# Fitting a minibinder to an Arm DNA-binding domain-containing protein

The surface this binder covers is a patch of helices and an adjoining loop, where aromatic and other nonpolar side chains lie beside acidic ones. It belongs to an Arm DNA-binding domain-containing protein from Acinetobacter baumannii. All structures and binding effects described here are inferred by computation, and none has been observed experimentally.

Target sequence: MLSDAQVKSLKPKESRYSVADGEGLNISVFPNGKKKWVLSYRQNGKQNQKMLGEYPIMGCKEARQLARQLILEYQGKVANSPPVHKVVEEWLSIMKSQWTSKKYYDTVEYRLAYLTEDFKNLPINEVERKHISKKIKEIVAKGTLETASRALRLGKQVFDFAIASDYTDRNPCTLVED

Starting binder, 73 residues: MNIFEELLRLRRKGVPKETILRRLRKWIKTTATTTTTTTKLLYAEHIFKRALEEGEEEEEKILKQIKRLLKNV

Predicted structure:
Amino acid sequence: MLSDAQVKSLKPKESRYSVADGEGLNISVFPNGKKKWVLSYRQNGKQNQKMLGEYPIMGCKEARQLARQLILEYQGKVANSPPVHKVVEEWLSIMKSQWTSKKYYDTVEYRLAYLTEDFKNLPINEVERKHISKKIKEIVAKGTLETASRALRLGKQVFDFAIASDYTDRNPCTLVED
Amino acid sequence: MNIFEELLRLRRKGVPKETILRRLRKWIKTTATTTTTTTKLLYAEHIFKRALEEGEEEEEKILKQIKRLLKNV
Repeated sequence: MLSDAQVKSLKPKESRYSVADGEGLNISVFPNGKKKWVLSYRQNGKQNQKMLGEYPIMGCKEARQLARQLILEYQGKVANSPPVHKVVEEWLSIMKSQWTSKKYYDTVEYRLAYLTEDFKNLPINEVERKHISKKIKEIVAKGTLETASRALRLGKQVFDFAIASDYTDRNPCTLVED
Repeated sequence: MNIFEELLRLRRKGVPKETILRRLRKWIKTTATTTTTTTKLLYAEHIFKRALEEGEEEEEKILKQIKRLLKNV
């Protein structure tokens, strides 16, 4: 963990370098003498970086406070976007009480599994219209427009549930209408 | 009176979680008038039930989520 004195004493070199403060926070020292706080964090399974501010306007204590706040915020978002197949299972468990036919339940489960098979392991907030439309085109090519329409309608319901659950803020199955 | 707020108050007084969930289900059955309303109430029940079963202590967050979900109900 760096002190203000340690950060102040860092000298520029011919190329940019970084010194770790801990918990993903670094101070980057540029050849022109500028010192900028950078946070490395994981979001959606990817390593990302964010520039927080410039030293000395943003001191060590301020940089740590902001970094901790952002890490908690980003981890909350990642933890709150389950894989698609888990959201489908959750939705089916809720809707099961509204259906009296096991045959109907099995049909719905099958249609959703088929619709989502190519992206079932993505965090649900990473599903885009292109994933849905690609699969809908495939269903139309191998089956009927009616089969594709039924799958899309079920998909819309699952993603509406995902929005209600704060797992995502959009429904990729809504291709033309809001 | 918000039913979810009342049920949380009862939980803090020690009312068993099974009793709370039974009262919530009864309230949903008497309140639901359309398929759309029923679905939204079932989603709200699910969110509430998970908070109780997992020991969720962020009551304000849960109530905001449910309020947002049910604002047209």

The binder initially meets the target through two helices. On helix 3, Leu42, Tyr43, His46 and Arg50 face the target's Glu90, Trp91, Ile94, Gln98 and Phe161. On helix 4, Gln65, Arg68 and Leu69 face the target's Ala164, Ser165 and Asp166.

Mutations are always in the binder. Each variant is built from, and compared with, the working design, meaning the best one so far.

## Pro16 to Ser, His46 to Arg, Gln65 to Phe

What do these three mutations do? The variant is expected to be a far weaker binder, with no reliable placement on the target. His46 normally hydrogen bonds to the target's Glu90 while resting against Ile94 and Phe161, a dual role that flexible arginine may fill poorly. Phenylalanine cannot make Gln65's hydrogen bonds to the target backbone. Pro16 lies in a loop outside the interface.

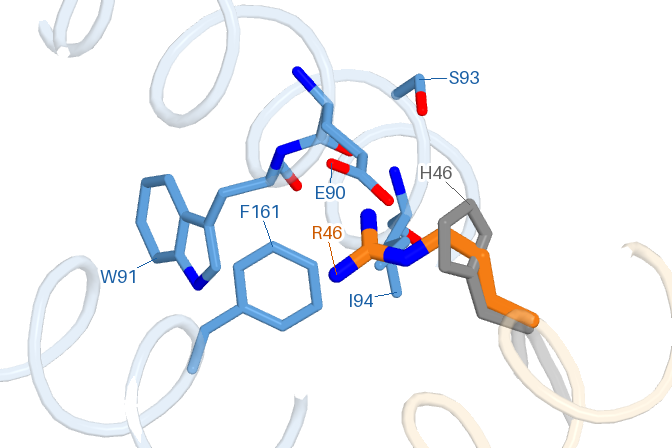
His46 to Arg, overlaid on the earlier pose near target Glu90, Ile94 and Phe161, with the old side chain gray, the new one orange and target residues blue. Only one of the repeated predictions is pictured each time, with dashes for its possible hydrogen bonds; only those that persist from model to model count as bonds in the text.

## Ile47 to Phe, Gln65 to Arg, Leu69 to Gln

How does this set fare? Computed binding goes up, and it becomes the working design. On helix 3, Ile47 only grazes the target's Ala164, whereas the larger phenylalanine reaches Phe161, Ala164 and Ser165. Arg65 keeps a hydrogen bond to the Ala164 backbone and adds a salt bridge to Asp166. Gln69 largely gives up leucine's contact with Ala164, while binder Thr38 now meets Gln98. Fuller packing and charge pairing plausibly share the credit.

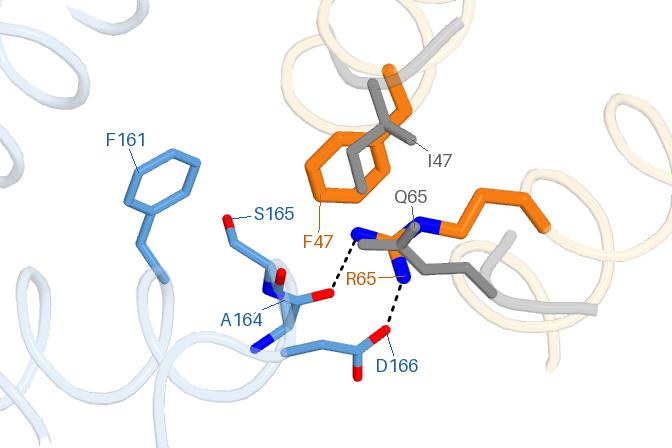
Gln65 to Arg and Ile47 to Phe, with target Phe161, Ala164, Ser165 and Asp166.

## Thr38 to Leu, His46 to Glu, Arg50 to Lys

What comes of these helix 3 mutations? The predicted effect is strongly negative, and the docking becomes uncertain. Glu46 would put a negative charge beside the target's Glu90, probably repelling it. Lysine keeps Arg50's charge but may not reproduce its links to both Glu90 and Tyr167. Leu38 changes the side chain next to Gln98.

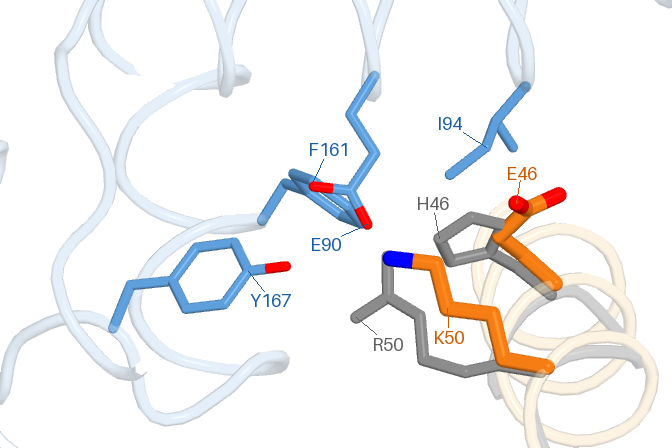
His46 to Glu and Arg50 to Lys, overlaid on the earlier pose near target Glu90 and Tyr167.

## Tyr43 to Met, His46 to Trp, Arg65 to Met

Where does this trio lead? It underperforms badly in silico, without a dependable pose. Tyr43 hydrogen bonds to the target's Trp91 and nestles against Trp91, Ile94 and Phe161. Methionine offers neither its ring nor its hydroxyl. Tryptophan may be too bulky for His46's place, and Met65 has no charge for Asp166.

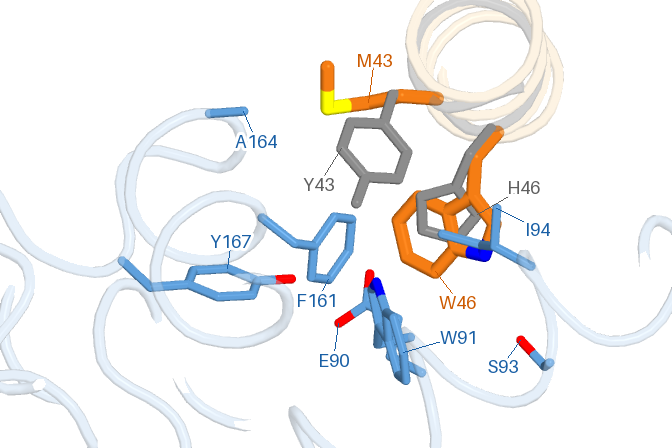
His46 to Trp and Tyr43 to Met, overlaid on the earlier pose near target Glu90, Trp91, Ile94 and Phe161.

## Leu42 to Ala, Phe47 to Ile, Arg68 to Ser

What happens with three smaller side chains? The result is a much poorer predicted binder that finds no convincing position. Alanine has less reach toward the target's Gln98, and serine cannot form Arg68's salt bridge to Asp166. The starting design docks with Ile47, so that reversal is unlikely to be the whole explanation.

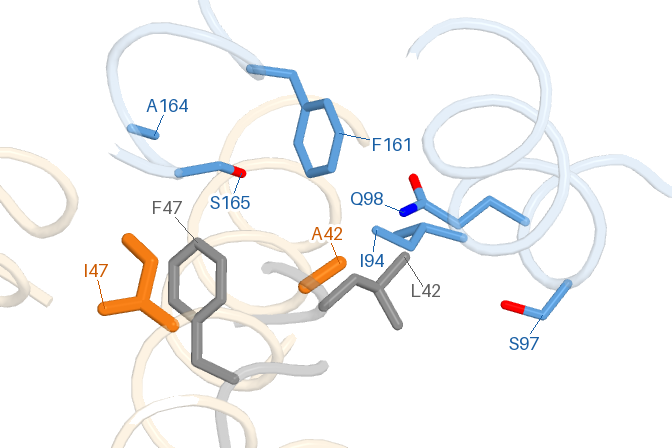
Phe47 to Ile and Leu42 to Ala, with target Gln98, Phe161 and Ala164.

## Arg25 to Leu, Phe47 to Tyr, Arg65 to Leu

How does this combination compare? Computed binding falls sharply, and no trustworthy complex emerges. Leu65 removes a charged partner for the target's Asp166, while Tyr47 adds a hydroxyl that may not fit against Phe161, Ala164 and Ser165. Arg25, on helix 2, only brushes the target's Ser97.

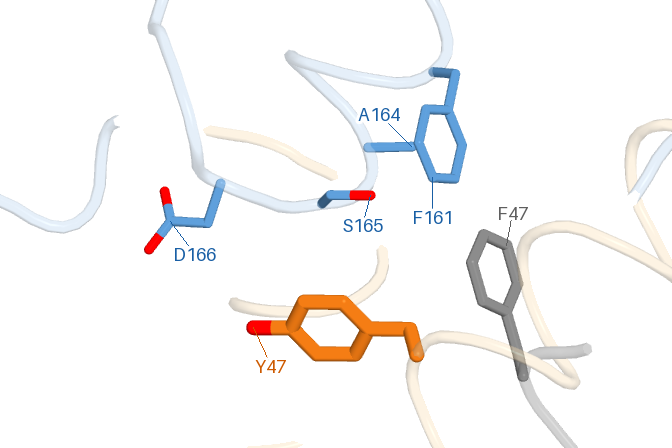
Phe47 to Tyr, with target Phe161, Ala164 and Ser165.

## Tyr43 to His, Arg50 to Glu, Arg65 to Met

What is the effect of these swaps? A far weaker binder is expected, its placement unresolved. Glu50 turns an attraction to the target's Glu90 into a likely repulsion, and Met65 cannot pair with Asp166. Histidine is shorter than tyrosine and may not reach Trp91.

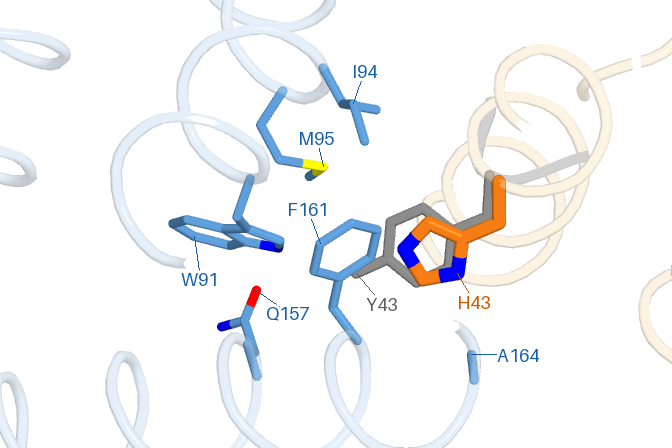
Tyr43 to His, overlaid on the earlier pose near target Trp91, Ile94 and Phe161.

## His46 to Arg, Phe47 to Gln, Arg65 to Asn

How do these polar replacements perform? They underperform by a wide margin in silico, leaving the pose in doubt. The two rings that lie against the target's Phe161 are both gone, probably costing nonpolar packing. Short, neutral Asn65 cannot form a salt bridge with Asp166.

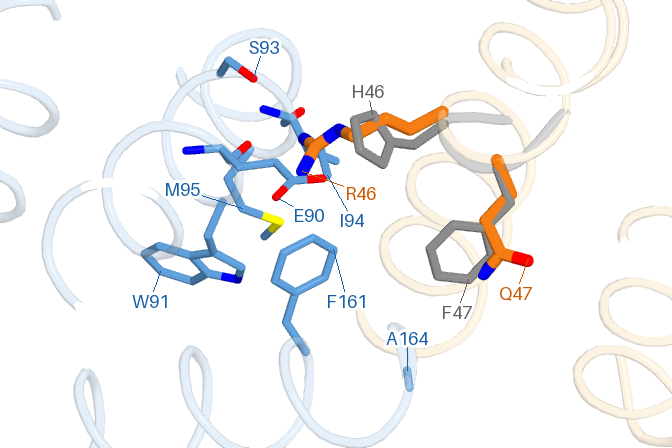
His46 to Arg and Phe47 to Gln, overlaid on the earlier pose near target Glu90, Phe161 and Ala164.

## His46 to Arg, Arg50 to His, Gln69 to Lys

What follows from this rearrangement? The predicted effect is heavily negative, with no settled docking. Exchanging histidine and arginine preserves composition but moves the ring away from the target's Ile94 and Phe161, and His50 may fall short of Glu90. Gln69 has little contact to lose. All three variants with Arg46 fare badly, which casts suspicion on it without isolating it.

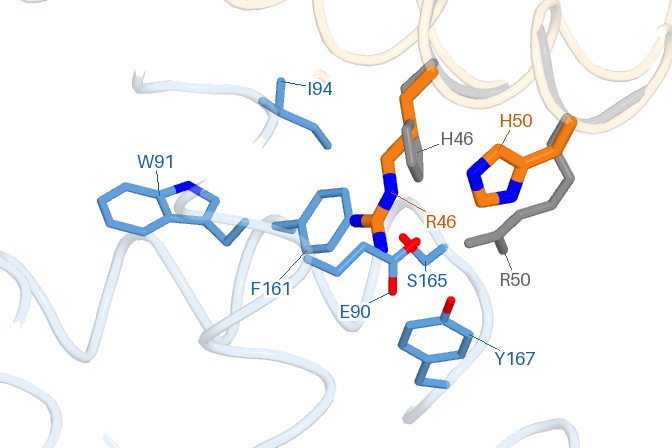
His46 to Arg and Arg50 to His, overlaid on the earlier pose near target Glu90, Phe161 and Tyr167.

## Thr30 to Ala, Thr34 to Ser, Leu70 to Val

What do these small trims do? They give a better predicted binder, which is carried forward. The positions lie in helix 2, a loop and helix 4, and none holds a lasting contact with the target before or after. Binder Thr38 actually loses its contact with Gln98, and Arg50 its bonds to Glu90 and Tyr167. The contacts do not explain the gain.

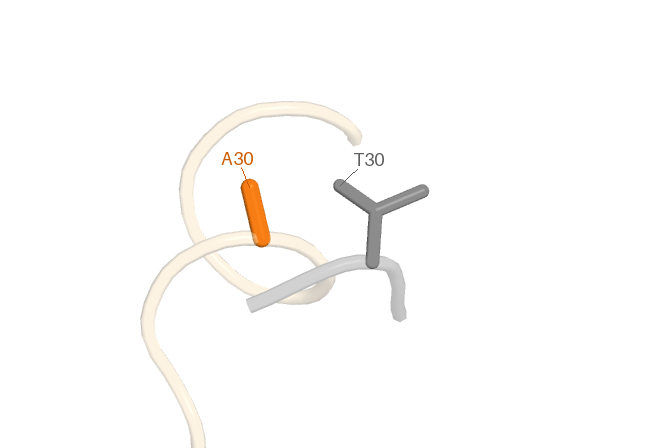
Thr30 to Ala, with no target residue close enough to draw.

## Leu42 to Met, Arg65 to Thr, Arg68 to Leu

How does this version do? Computed binding drops steeply. Both salt bridges to the target's Asp166 vanish: Thr65 touches only Ser165, and Leu68 leaves the interface, giving up arginine's hydrogen bond to the Ala164 backbone too. Binder His46 loses Phe161, and Phe47 loses Ala164.

There are gains, as Met42 reaches Ile94, Arg50 pairs with Glu90 again and Gln69 bonds to the Ala164 backbone. They apparently cannot offset the losses.

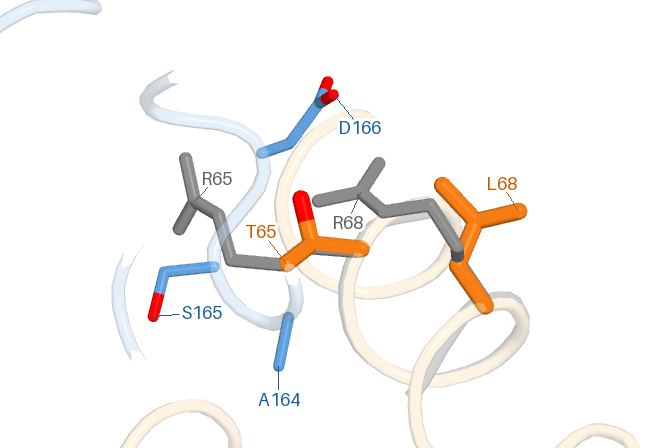
Arg65 to Thr and Arg68 to Leu near target Ala164, Ser165 and Asp166, with the old binder overlaid on the new pose.

## Arg50 to Ala, Arg68 to Tyr, Gln69 to Val

What results from these uncharged replacements? The variant is expected to be a weaker binder. Val69 sits against the target's Ala164, but Tyr68 makes no lasting contact, and Ala50 loses a faint touch on Tyr167. The pose shifts, and even the unchanged Arg65 loses its salt bridge. Leaving Asp166 without either arginine partner is a likely cause.

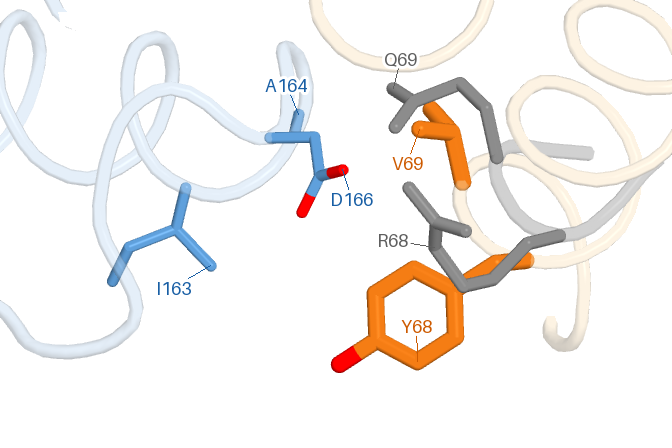
Arg68 to Tyr and Gln69 to Val, with target Ile163, Ala164 and Asp166.

## Arg11 to Tyr, Arg23 to Lys, Leu63 to Met

What about these mutations in helices 1, 2 and 4? The predicted effect is positive, making this the working design. None of the three engages the target in either form, but binder Arg50 recovers its salt bridge to Glu90. That may help, though the earlier gain despite its loss argues against a decisive role.

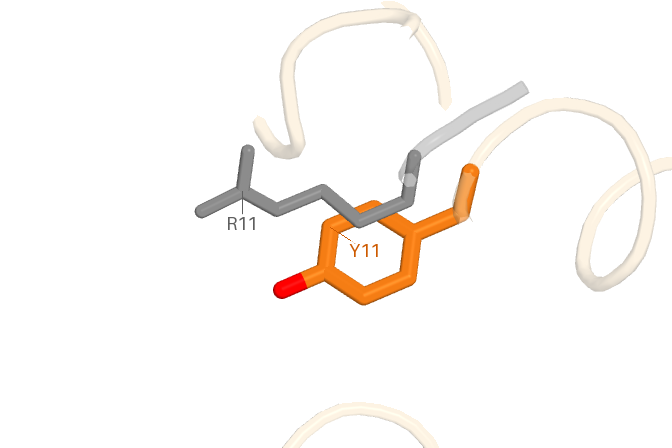
Arg11 to Tyr, with no target residue near enough to show.

## Tyr43 to Phe, Phe47 to Leu, Arg68 to Lys

How do three conservative swaps behave? Together they make a far poorer predicted binder, with no credible pose. Phe43 lacks the hydroxyl that bonds to the target's Trp91, and Leu47 offers less surface to Ala164 and Ser165. Lysine may struggle to hold both Asp166 and the Ala164 backbone as arginine's broad tip does.

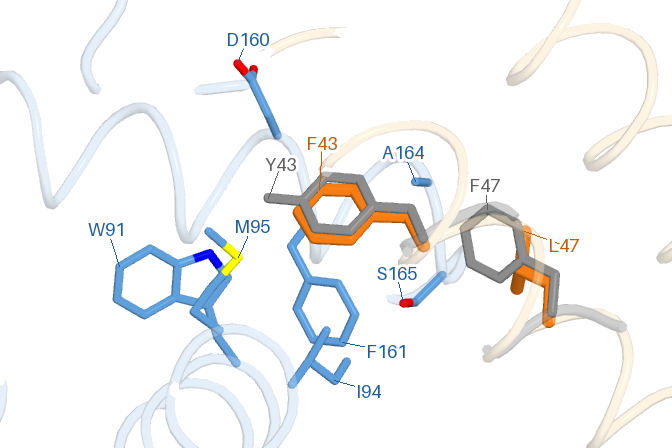
Tyr43 to Phe and Phe47 to Leu, with target Trp91, Phe161, Ala164 and Ser165.

## Thr37 to Glu, Ala51 to Val, Val73 to Ile

What does this group bring? Computed binding is essentially unchanged, so the working design stays. The two helix 3 positions and the chain's last residue remain clear of the target, consistent with the neutral result.

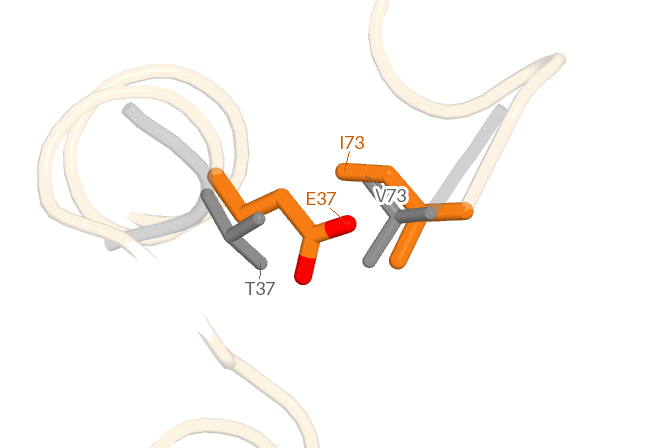
Thr37 to Glu and Val73 to Ile, with no target residue within drawing range.

## Tyr43 to Phe, Phe47 to Val, Arg65 to Leu

How does this nonpolar set fare? It underperforms severely in silico and cannot be placed reliably. The side chains can supply neither the hydrogen bond to the target's Trp91 nor Arg65's salt bridge to Asp166. Small Val47 probably also leaves a gap over Ala164 and Ser165.

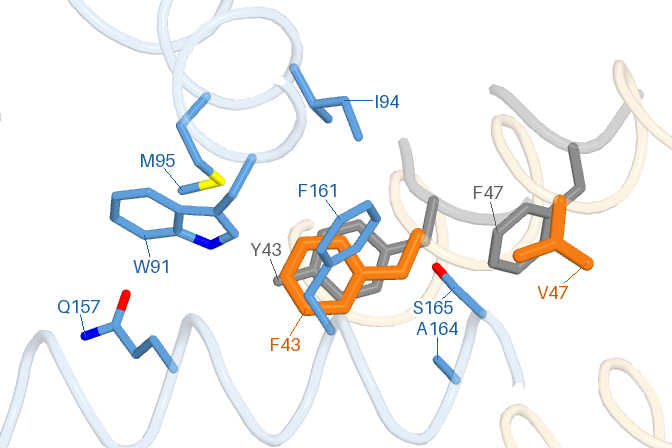
Tyr43 to Phe and Phe47 to Val, with target Trp91, Ala164 and Ser165.

## Tyr43 to Lys, Phe47 to Tyr, Arg65 to Asn

And with other side chains at the same positions? Computed binding goes far down, and the pose is again uncertain. Lys43 would bring a charge among the target's nonpolar Trp91, Ile94 and Phe161. Asn65 forfeits charge pairing with Asp166, and any effect of Tyr47 cannot be separated from these.

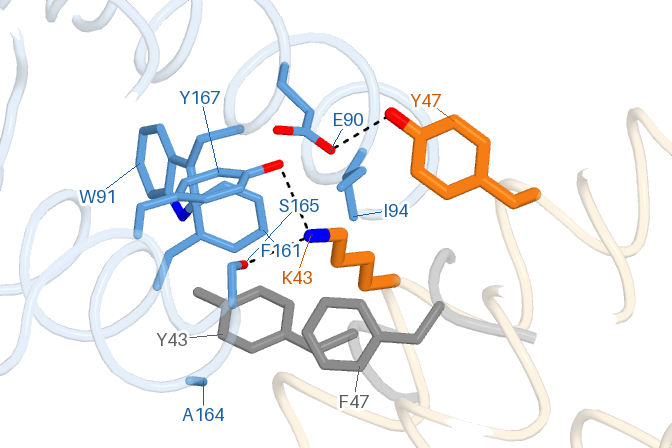
Tyr43 to Lys and Phe47 to Tyr, with target Trp91, Ile94, Phe161 and Ala164.

## Leu42 to Tyr, His46 to Tyr, Arg65 to Lys

What do two tyrosines and a lysine yield? The variant is expected to be a much weaker binder, although many contacts survive. Tyr42 still meets the target's Gln98, and Tyr46 reproduces histidine's contacts with Glu90, Ile94 and Phe161. Lys65 stays beside Ser165 and Asp166 but loses the salt bridge and the Ala164 contact. That is the clearest loss, though the larger rings may contribute.

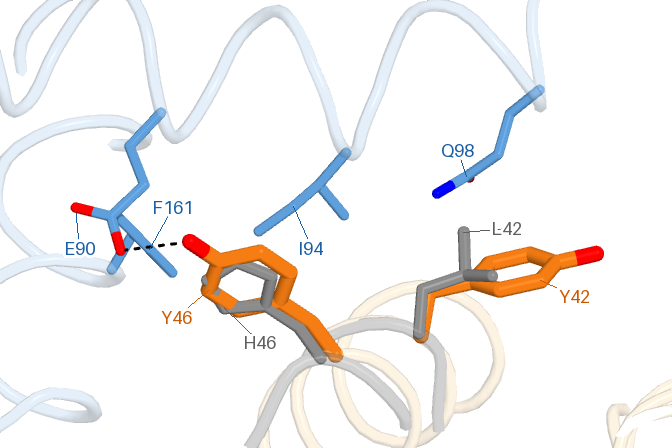
His46 to Tyr and Leu42 to Tyr, with target Glu90, Ile94, Gln98 and Phe161.

## The resulting design

The best design is the one completed by Arg11 to Tyr, Arg23 to Lys and Leu63 to Met. It also carries Ala30, Ser34, Phe47, Arg65, Gln69 and Val70 from earlier variants. It is a far better predicted binder than the start, and its interface is modelled with confidence.

Final sequence: MNIFEELLRLYRKGVPKETILRKLRKWIKATATSTTTTTKLLYAEHFFKRALEEGEEEEEKIMKRIKRQVKNV

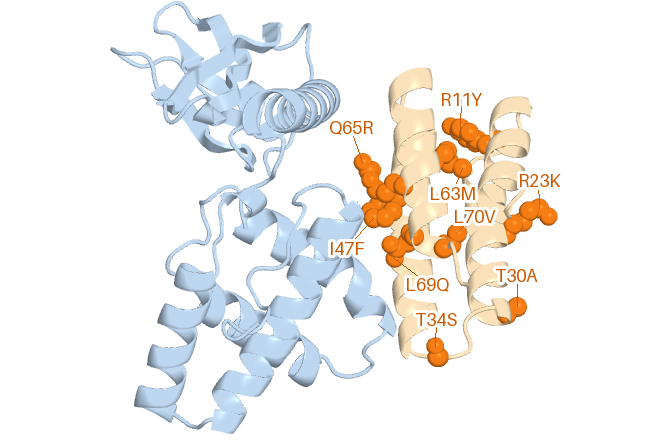
The final complex, with the target pale blue, the binder pale orange and side chains that differ from the start as orange spheres.

## What this target wants

On binder helix 3, the predictions favor rings that combine packing with hydrogen bonding. Tyr43 bonds to the target's Trp91, His46 bonds to Glu90, and both lie against Ile94 and Phe161. Phe47 covers Ala164 and Ser165, Leu42 supplies a nonpolar contact with Gln98, and Arg50 offers a less constant salt bridge to Glu90.

On helix 4, they favor arginine at both 65 and 68, pairing with the target's Asp166 and engaging Ala164. Positions outside the interface are more tolerant and can bring predicted gains.

Because mutations always come in threes, each preference is an inference. The predictions disfavor acidic side chains facing Glu90, replacing the rings at 43, 46 or 47, and swapping either helix 4 arginine, even for lysine.